Researcher: The target is the UPF0225 protein Q7A_2264 from Gammaproteobacteria: MKNQLCPCQSQSIYDECCGFLHQGKQVATNAEQLMRSRYSAFVMHNTSYLQTTIHPSQRQPDDLLNLQQTMETTQWLGLIILEHTETGDQAEVDFIAFYVDKPIGQLHERSRFSRQQGQWFYLDGEFLPPIKLGRNENCVCGSGKKLKRCHG

The starting design is a 90-residue minibinder: MMTEEERRELLLFIRRRYDYMAGLPGEYPYPYFWGSGNPEAIFERSLRAFVEAWGPDDEELRRLVERYIQSRPEDKLRELRKIIEYLERL

Predicted starting complex, target first:
Amino acid sequence: MKNQLCPCQSQSIYDECCGFLHQGKQVATNAEQLMRSRYSAFVMHNTSYLQTTIHPSQRQPDDLLNLQQTMETTQWLGLIILEHTETGDQAEVDFIAFYVDKPIGQLHERSRFSRQQGQWFYLDGEFLPPIKLGRNENCVCGSGKKLKRCHG
Amino acid sequence: MMTEEERRELLLFIRRRYDYMAGLPGEYPYPYFWGSGNPEAIFERSLRAFVEAWGPDDEELRRLVERYIQSRPEDKLRELRKIIEYLERL
């Protein structure tokens, strides 16, 4: 669809949001934008973008296989950014990426990023405990349905 | 004091890693890291974060986790299993 919303939950059109970054027309201006664009890349199965936005010092020989396995086995449902802090060329983003599982899956991560030569890169992260989701709260997928009637 | 729900979630987190390390057949247990890095180091940092969040006053859990983290590669599965067994007894 020409007016598809960006998967990253920014409420912007994909082509005007993460699409610019995926097409190489611009680079992320901060770590939050990079994190959102990487989430969208997982949803869109854009492996090349994911590989190239990993900081060179952190790349591993089996990154491609691991990224492909995640994309093939995970159906993403939504993204919440909890906190973004930036100091100079260093940043952290605390986020939750939700995925289909029973109960609903949460990839809760505090991720570290660094900026090098004007470009932000993903460094690494650590998992944090899942948050509690209320059955009567809106589903994280953005459908407008309550969790118990959608993905709960 | 760790709630029953928190214990279940921590146990699930650890067991998925254990199964992966043990080469057990089945589906990939959860999304593999958003970036690169050493998966073992990331899991170990994450395990500490879980314990800090949910069991900061559980001395036995903290001891078992630190023993696991400091163990030699060939002992990792055995030490991780001890944490699983401890959580199952709670």

Where do they meet?

Modeller: Every structure and change in binding here is predicted, not measured. The binder's second helix lies along target residues 124 to 130, a strand running into a loop. Binder Ile42, Ser46 and Phe50 gather around target Phe127, joined by Phe13 from the first helix. Binder Arg45 forms a salt bridge with target Asp124, and binder Trp54 rests on target Pro129 and Pro130. In the binder's loop, Trp34 reaches target Arg38 and nearby hydrophobic residues, while Ser36 meets target Ile54 and Gln58.

Researcher: Do the binder replacements Tyr28→Ser and Phe50→Val together favour binding or disfavour it?

Modeller: They strongly disfavour it in the prediction. Loop residue Tyr28 only grazes the target, whereas Phe50 covers target Phe127, Leu128 and Pro129. The mutant has no reliable bound arrangement. Losing the ring at 50 is a plausible cause, though the two replacements are not separated.

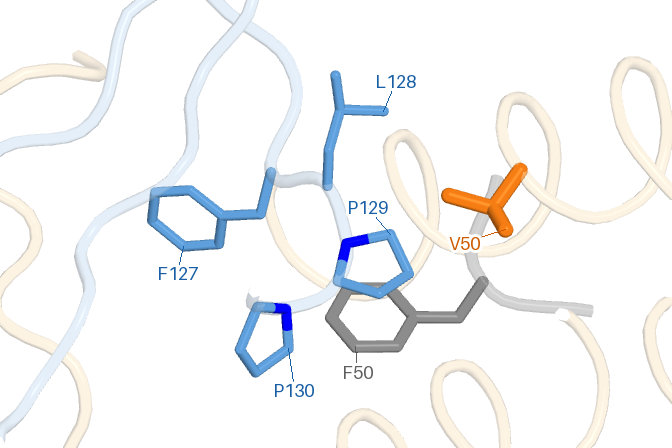
Phe50→Val beside target Phe127, Leu128 and Pro129, with the old side chain gray, the new one orange and target residues blue. The close-ups each come from a single predicted structure, whose polar contacts are dashed; the discussion ignores those that don't recur across predictions.

Researcher: Are Phe13→Trp, Ser46→Asn and Ala53→Gly tolerated without loss of affinity?

Modeller: No, predicted affinity is lost, and the binder shifts. Position 13 leaves target Phe127 for Pro103, position 46 moves its hydrogen bond from the target backbone at Phe127 to Gln106, and Gly53 gives up alanine's contact with target Pro129. Binder Arg45 also loses its salt bridge. No single replacement can be blamed.

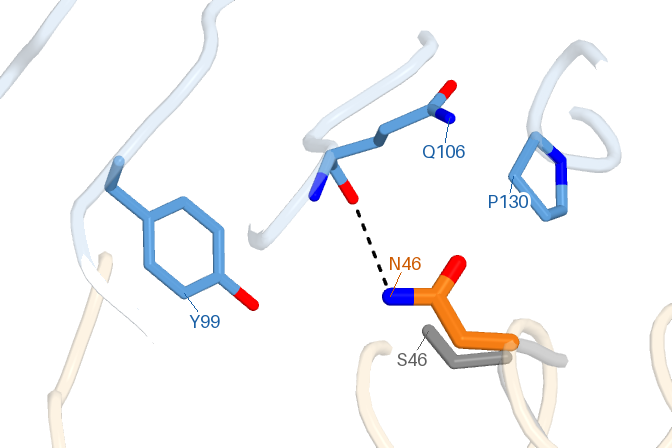
Ser46→Asn near target Tyr99, Gln106 and Pro130, with the old binder laid onto the new pose.

Researcher: Tell me whether Tyr32→Phe with Trp54→Asp leaves binding better or worse than in the starting design.

Modeller: Far worse, as modelled, with no dependable placement on the target. Loop residue Tyr32 has little contact to lose, just brushing target Thr70. Trp54 offers target Pro129 and Pro130 a broad aromatic face, which a small, charged aspartate probably cannot replace.

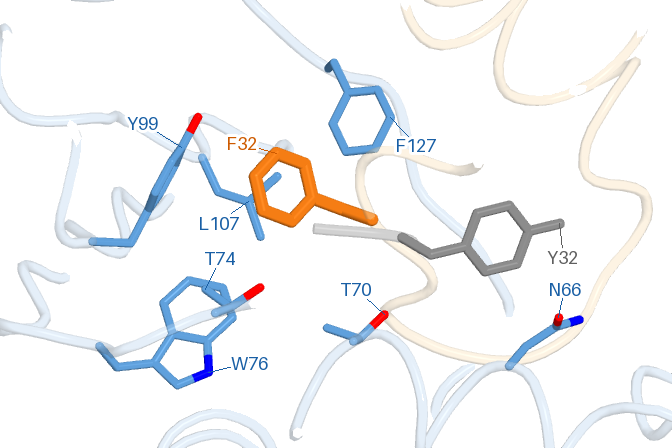
Tyr32→Phe with target Thr70, Trp76, Leu107 and Phe127.

Researcher: Does Tyr30→Met with Ile42→Ala favour binding or disfavour it?

Modeller: It disfavours predicted binding. In the binder's loop, Met30 reaches target Phe127, where tyrosine has no lasting contact. But Ala42 loses isoleucine's hold on that ring and only skims target Gly125. The new contact apparently does not repay the lost one.

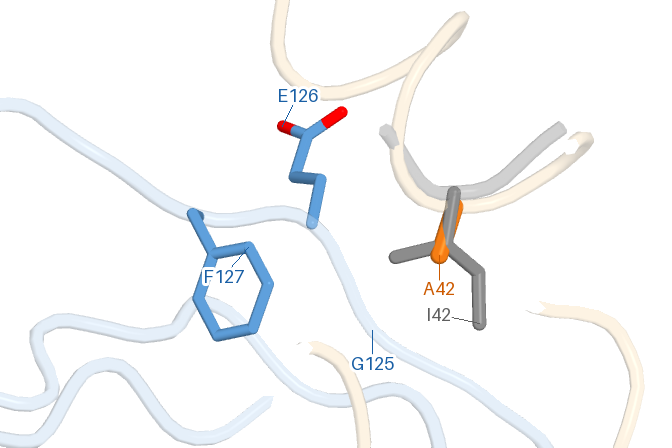
Ile42→Ala beside target Gly125, Glu126 and Phe127.

Researcher: Is Trp34→Asn tolerated without loss of affinity?

Modeller: Yes, computed affinity is about unchanged. Tryptophan's packing against target Tyr39, Phe42, Phe95 and Leu107 goes, but asparagine keeps the backbone hydrogen bond to target Arg38, adds a hydrogen bond to Glu109 and touches Tyr122. Binder Tyr32 and Phe33 gain contacts too, perhaps compensating. The starting sequence remains the working design.

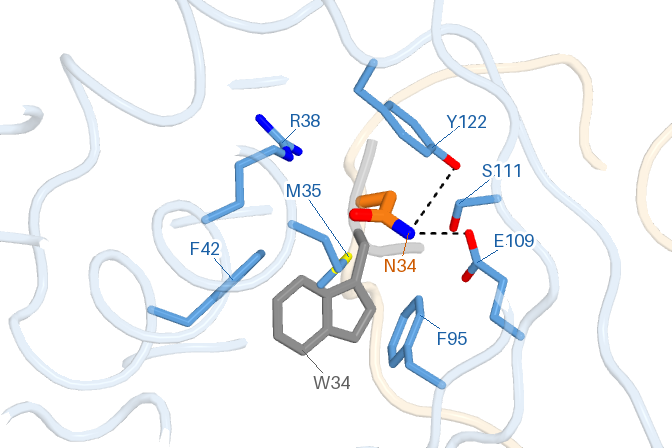
Trp34→Asn among target Arg38, Phe42, Glu109 and Tyr122.

Researcher: Do Gly35→Pro, Ser36→Pro and Ala49→Ile leave binding better or worse than in the working design?

Modeller: Better, by prediction, and all three are carried forward. Gly35 and Ala49 hardly reach the target, whereas Pro35 lies against target Glu109, Asp124, Gly125 and Phe127, and Ile49 against Glu126 and Leu128. Pro36 keeps serine's partners and adds target Tyr122, Leu123 and Asp124. Binder Arg45 switches its salt bridge to target Glu126. Fuller packing and a stiffer loop may both help, but the credit belongs to the set.

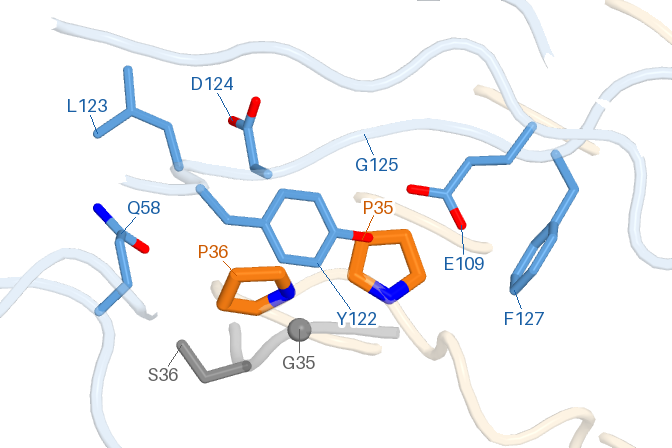
Gly35→Pro and Ser36→Pro with target Gln58, Glu109, Tyr122 and Phe127.

Researcher: Does Ile42→Glu favour binding or disfavour it?

Modeller: It heavily disfavours modelled binding. A hydrophobic partner for target Phe127 becomes a carboxylate near target Glu109, and binder Pro35 loses much of its packing. Charge repulsion probably adds to the cost of uncovering the ring.

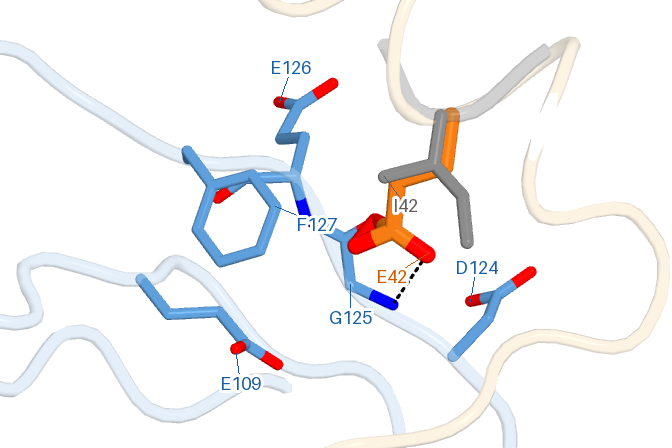
Ile42→Glu near target Glu109, Glu126 and Phe127.

Researcher: Is Ser46→Tyr tolerated without loss of affinity?

Modeller: No, the expected loss is large. Serine sits against target Phe127 and hydrogen-bonds to its backbone, while the mutant finds no convincing way to dock. A phenol ring likely needs more room than exists between helix and strand.

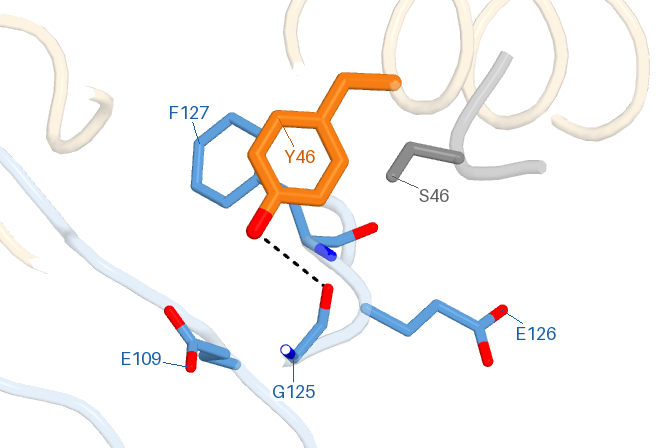
Ser46→Tyr with target Gly125, Glu126 and Phe127.

Researcher: Tell me whether Trp34→Pro with Phe50→Trp leaves binding better or worse.

Modeller: Better in the prediction, so both enter the working design. Trp50 trades phenylalanine's packing against target Phe127 for a hydrogen bond to its backbone, and covers Leu128, Pro129 and now Pro130. An indole suits this spot, offering a flat face and an NH donor. Binder Trp34 by now rests only on target Phe127, which proline scarcely reaches. Meanwhile, binder Pro31 gains a backbone hydrogen bond to target Thr74, and binder Tyr32 meets target Leu107. Either replacement could be responsible.

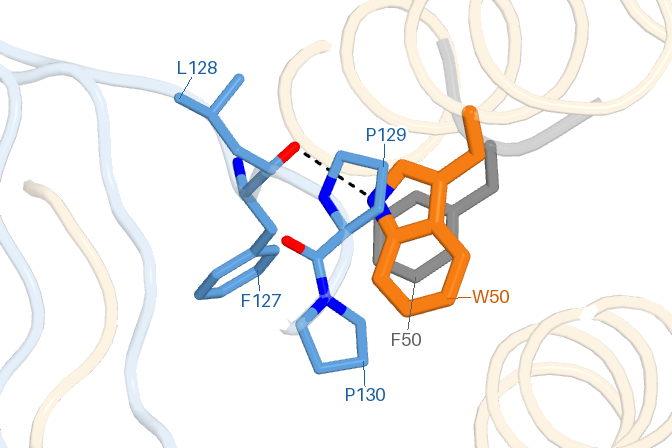
Phe50→Trp along target Phe127, Leu128, Pro129 and Pro130.

Researcher: Does Tyr32→His with Trp54→Tyr favour binding or disfavour it?

Modeller: Neither, it seems from the prediction, and the pair is not kept. Position 32 leaves target Trp76, Leu107 and Phe127 for hydrogen bonds with Thr70 and Thr74, while binder Pro31 loses its own. Tyr54 retains target Pro129 but not Pro130. The new polar contacts may offset the lost packing.

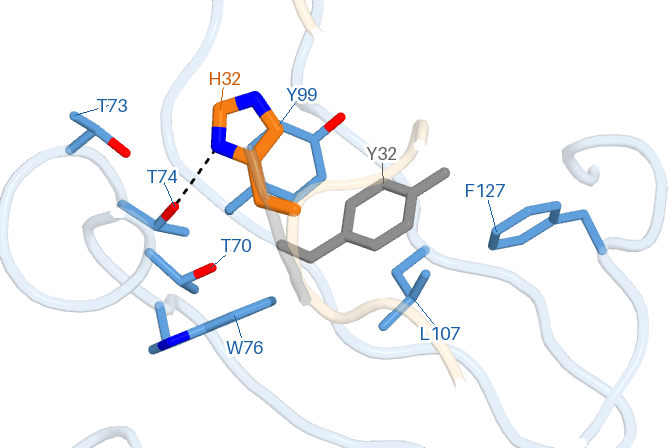
Tyr32→His among target Thr70, Thr74, Trp76 and Leu107.

Researcher: Can the binder take Ser46→Phe without losing affinity?

Modeller: No, computed affinity falls sharply, and no trustworthy complex emerges. Phenylalanine's side chain cannot make serine's hydrogen bond to target Phe127 and, like tyrosine, probably crowds the strand.

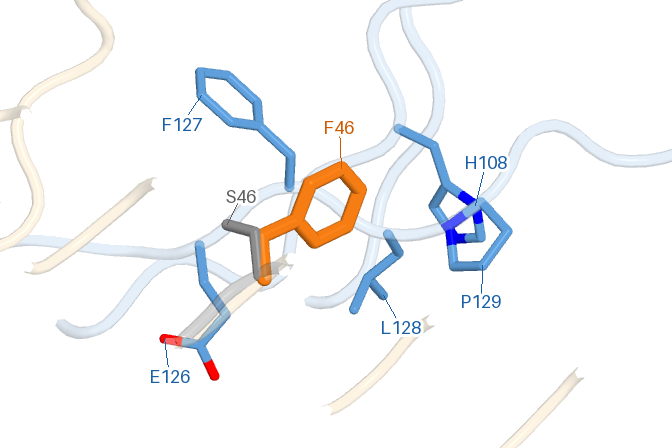
Ser46→Phe near target Glu126, Phe127 and Leu128, with the mutant laid onto the earlier design's pose.

Researcher: Is binding better or worse with Glu9→Trp and Trp50→Val?

Modeller: Worse, as predicted. Position 9, in the first helix, touches target Pro130 either way. Val50 keeps only target Pro129, losing Leu128, Pro130 and the hydrogen bond to Phe127. Both mutants with valine here fare poorly, suggesting it is too small, though neither tests it alone.

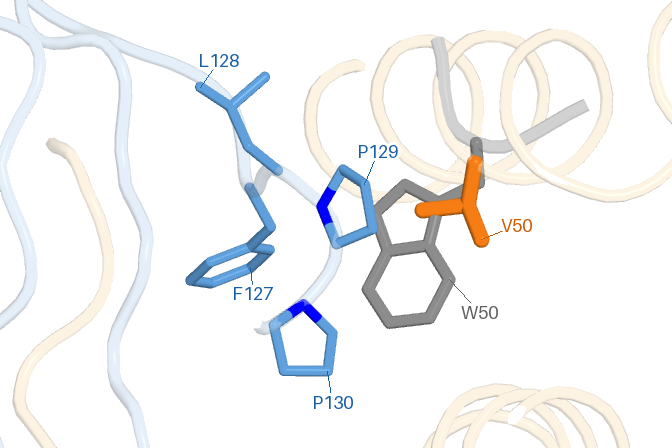
Trp50→Val beside target Phe127, Leu128, Pro129 and Pro130.

Researcher: Does Ser46→Trp favour binding or disfavour it?

Modeller: It greatly disfavours predicted binding. Tryptophan contacts target Glu126 and Phe127, but serine's hydrogen bond disappears and the binder shifts, losing loop contacts with target Thr74, Leu107 and Glu109. A new salt bridge from binder Arg16 to target Asp101 does not rescue it. Bulk here seems to push the binder out of register.

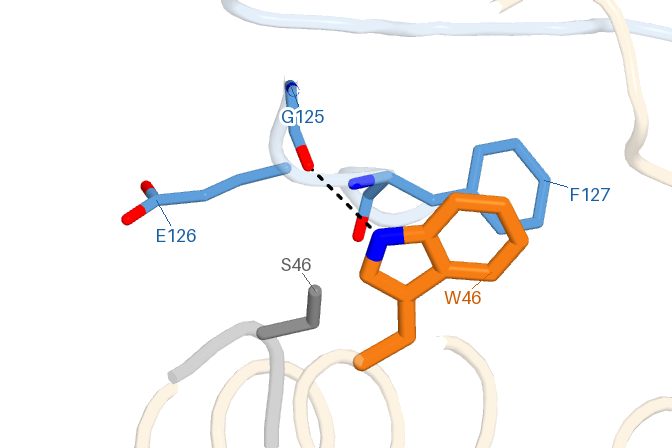
Ser46→Trp beside target Gly125, Glu126 and Phe127.

Researcher: Are Tyr32→Ile and Trp54→Phe tolerated without loss of affinity?

Modeller: Yes, modelled affinity is about equal, and the working design stays. Ile32 gives up tyrosine's hydrophobic contacts and merely brushes target Thr70, binder Pro31 loses its hydrogen bond, and Phe54 holds only target Pro129. The contacts do not explain why this costs so little.

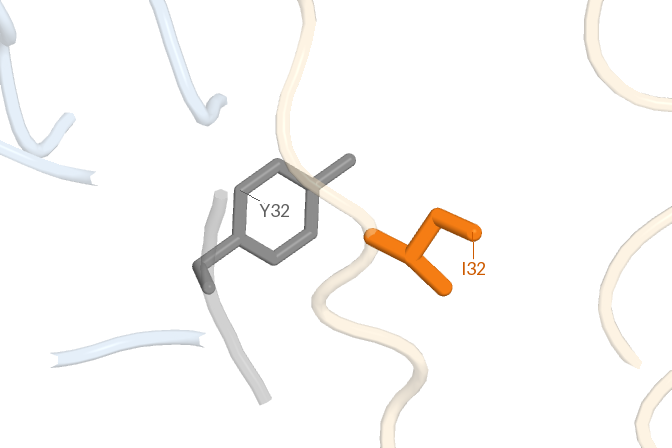
Tyr32→Ile, with the old binder laid onto the new pose and no target residue close enough to draw.

Researcher: Tell me whether Glu9→Ile, Phe13→Tyr and Pro36→Gln leave binding better or worse.

Modeller: Far worse, by prediction. Positions 9 and 13 keep their target partners, Pro130 and Phe127. Gln36 loses target Leu123 but hydrogen-bonds with Gln58, Asp63 and Tyr122, while the loop lets go of target Thr74 and Leu107. Proline's rigidity may matter more than those bonds, although burying the Tyr13 hydroxyl could also be costly.

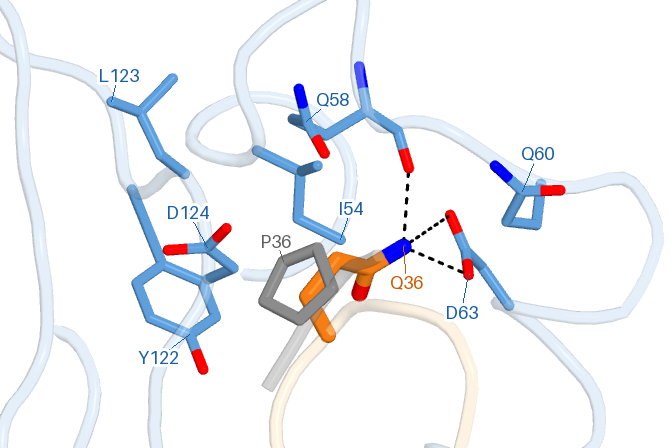
Pro36→Gln among target Ile54, Gln58, Asp63 and Tyr122.

Researcher: Does Tyr32→Phe with Ile42→Asp favour binding or disfavour it?

Modeller: It strongly disfavours computed binding. Phe32 trades tyrosine's packing for glancing contact with target Thr70 and Leu107. Asp42 abandons target Phe127 and sits near the like-charged Asp124. That echoes glutamate at 42, making the acid the likelier cause.

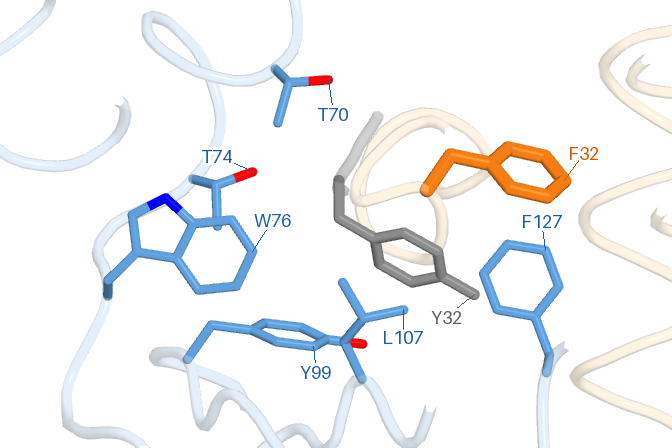
Tyr32→Phe with target Thr70, Thr74, Trp76 and Leu107.

Researcher: Is Asp19→Tyr tolerated without loss of affinity?

Modeller: Yes, and predicted affinity even improves, so it is kept. Neither residue at this first-helix position makes steady contact with the target, but binder Phe33 gains packing against target Ile54 and Asp63. The effect may be indirect, through the way the loop sits.

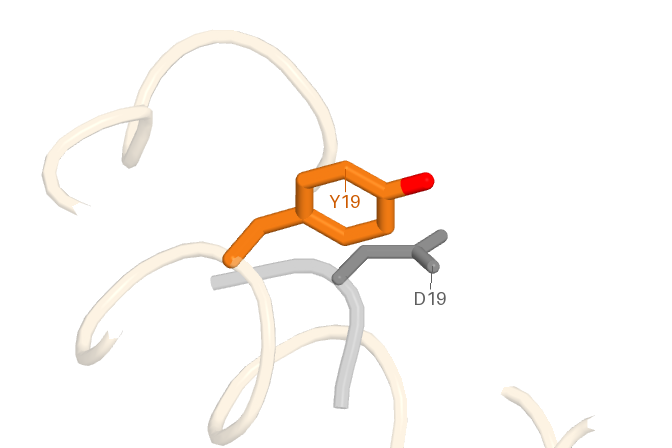
Asp19→Tyr, with no target residue close enough to draw.

Researcher: Which design is best overall?

Modeller: The one carrying Asp19→Tyr, Trp34→Pro, Gly35→Pro, Ser36→Pro, Ala49→Ile and Phe50→Trp. It is predicted to bind far better than the start, with a confidently modelled interface: MMTEEERRELLLFIRRRYYYMAGLPGEYPYPYFPPPGNPEAIFERSLRIWVEAWGPDDEELRRLVERYIQSRPEDKLRELRKIIEYLERL

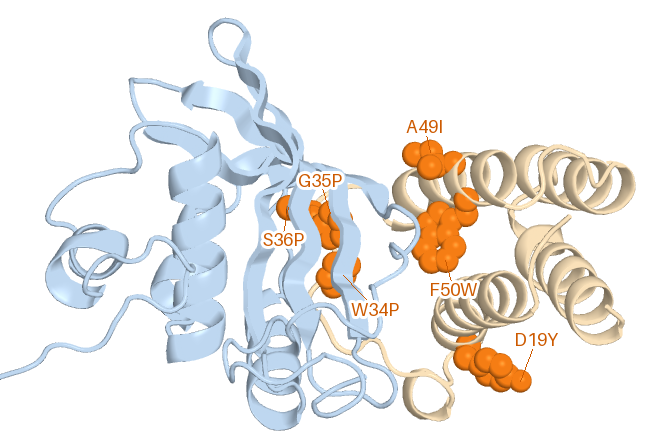
The final complex, with the target pale blue, the binder pale orange and side chains that differ from the start as orange spheres.

Researcher: What does this target want from a binder?

Modeller: The predictions favour hydrophobic cover for target Phe127, supplied by binder Phe13 and Ile42, together with hydrogen bonds to its backbone from Ser46 and Trp50. Binder Ile49 covers target Leu128, and binder Arg45 pairs with target Glu126. Target Pro129 and Pro130 suit aromatic faces at binder positions 50 and 54, with tyrosine or phenylalanine apparently acceptable at 54.

In the binder's loop, the predictions favour prolines at 35 and 36 against the target strand, and Phe33 against target Phe42, Ile54 and Leu67, perhaps helped by binder Tyr19. Positions 32 and 34 look more permissive. The prolines, Ile49 and Trp50 arrive in groups, so their individual worth is uncertain.

The predictions argue against acids at binder position 42, near target Glu109 and Asp124, and against bulky rings in place of Ser46. Less directly, they also discourage small side chains at 42, 50 and 54.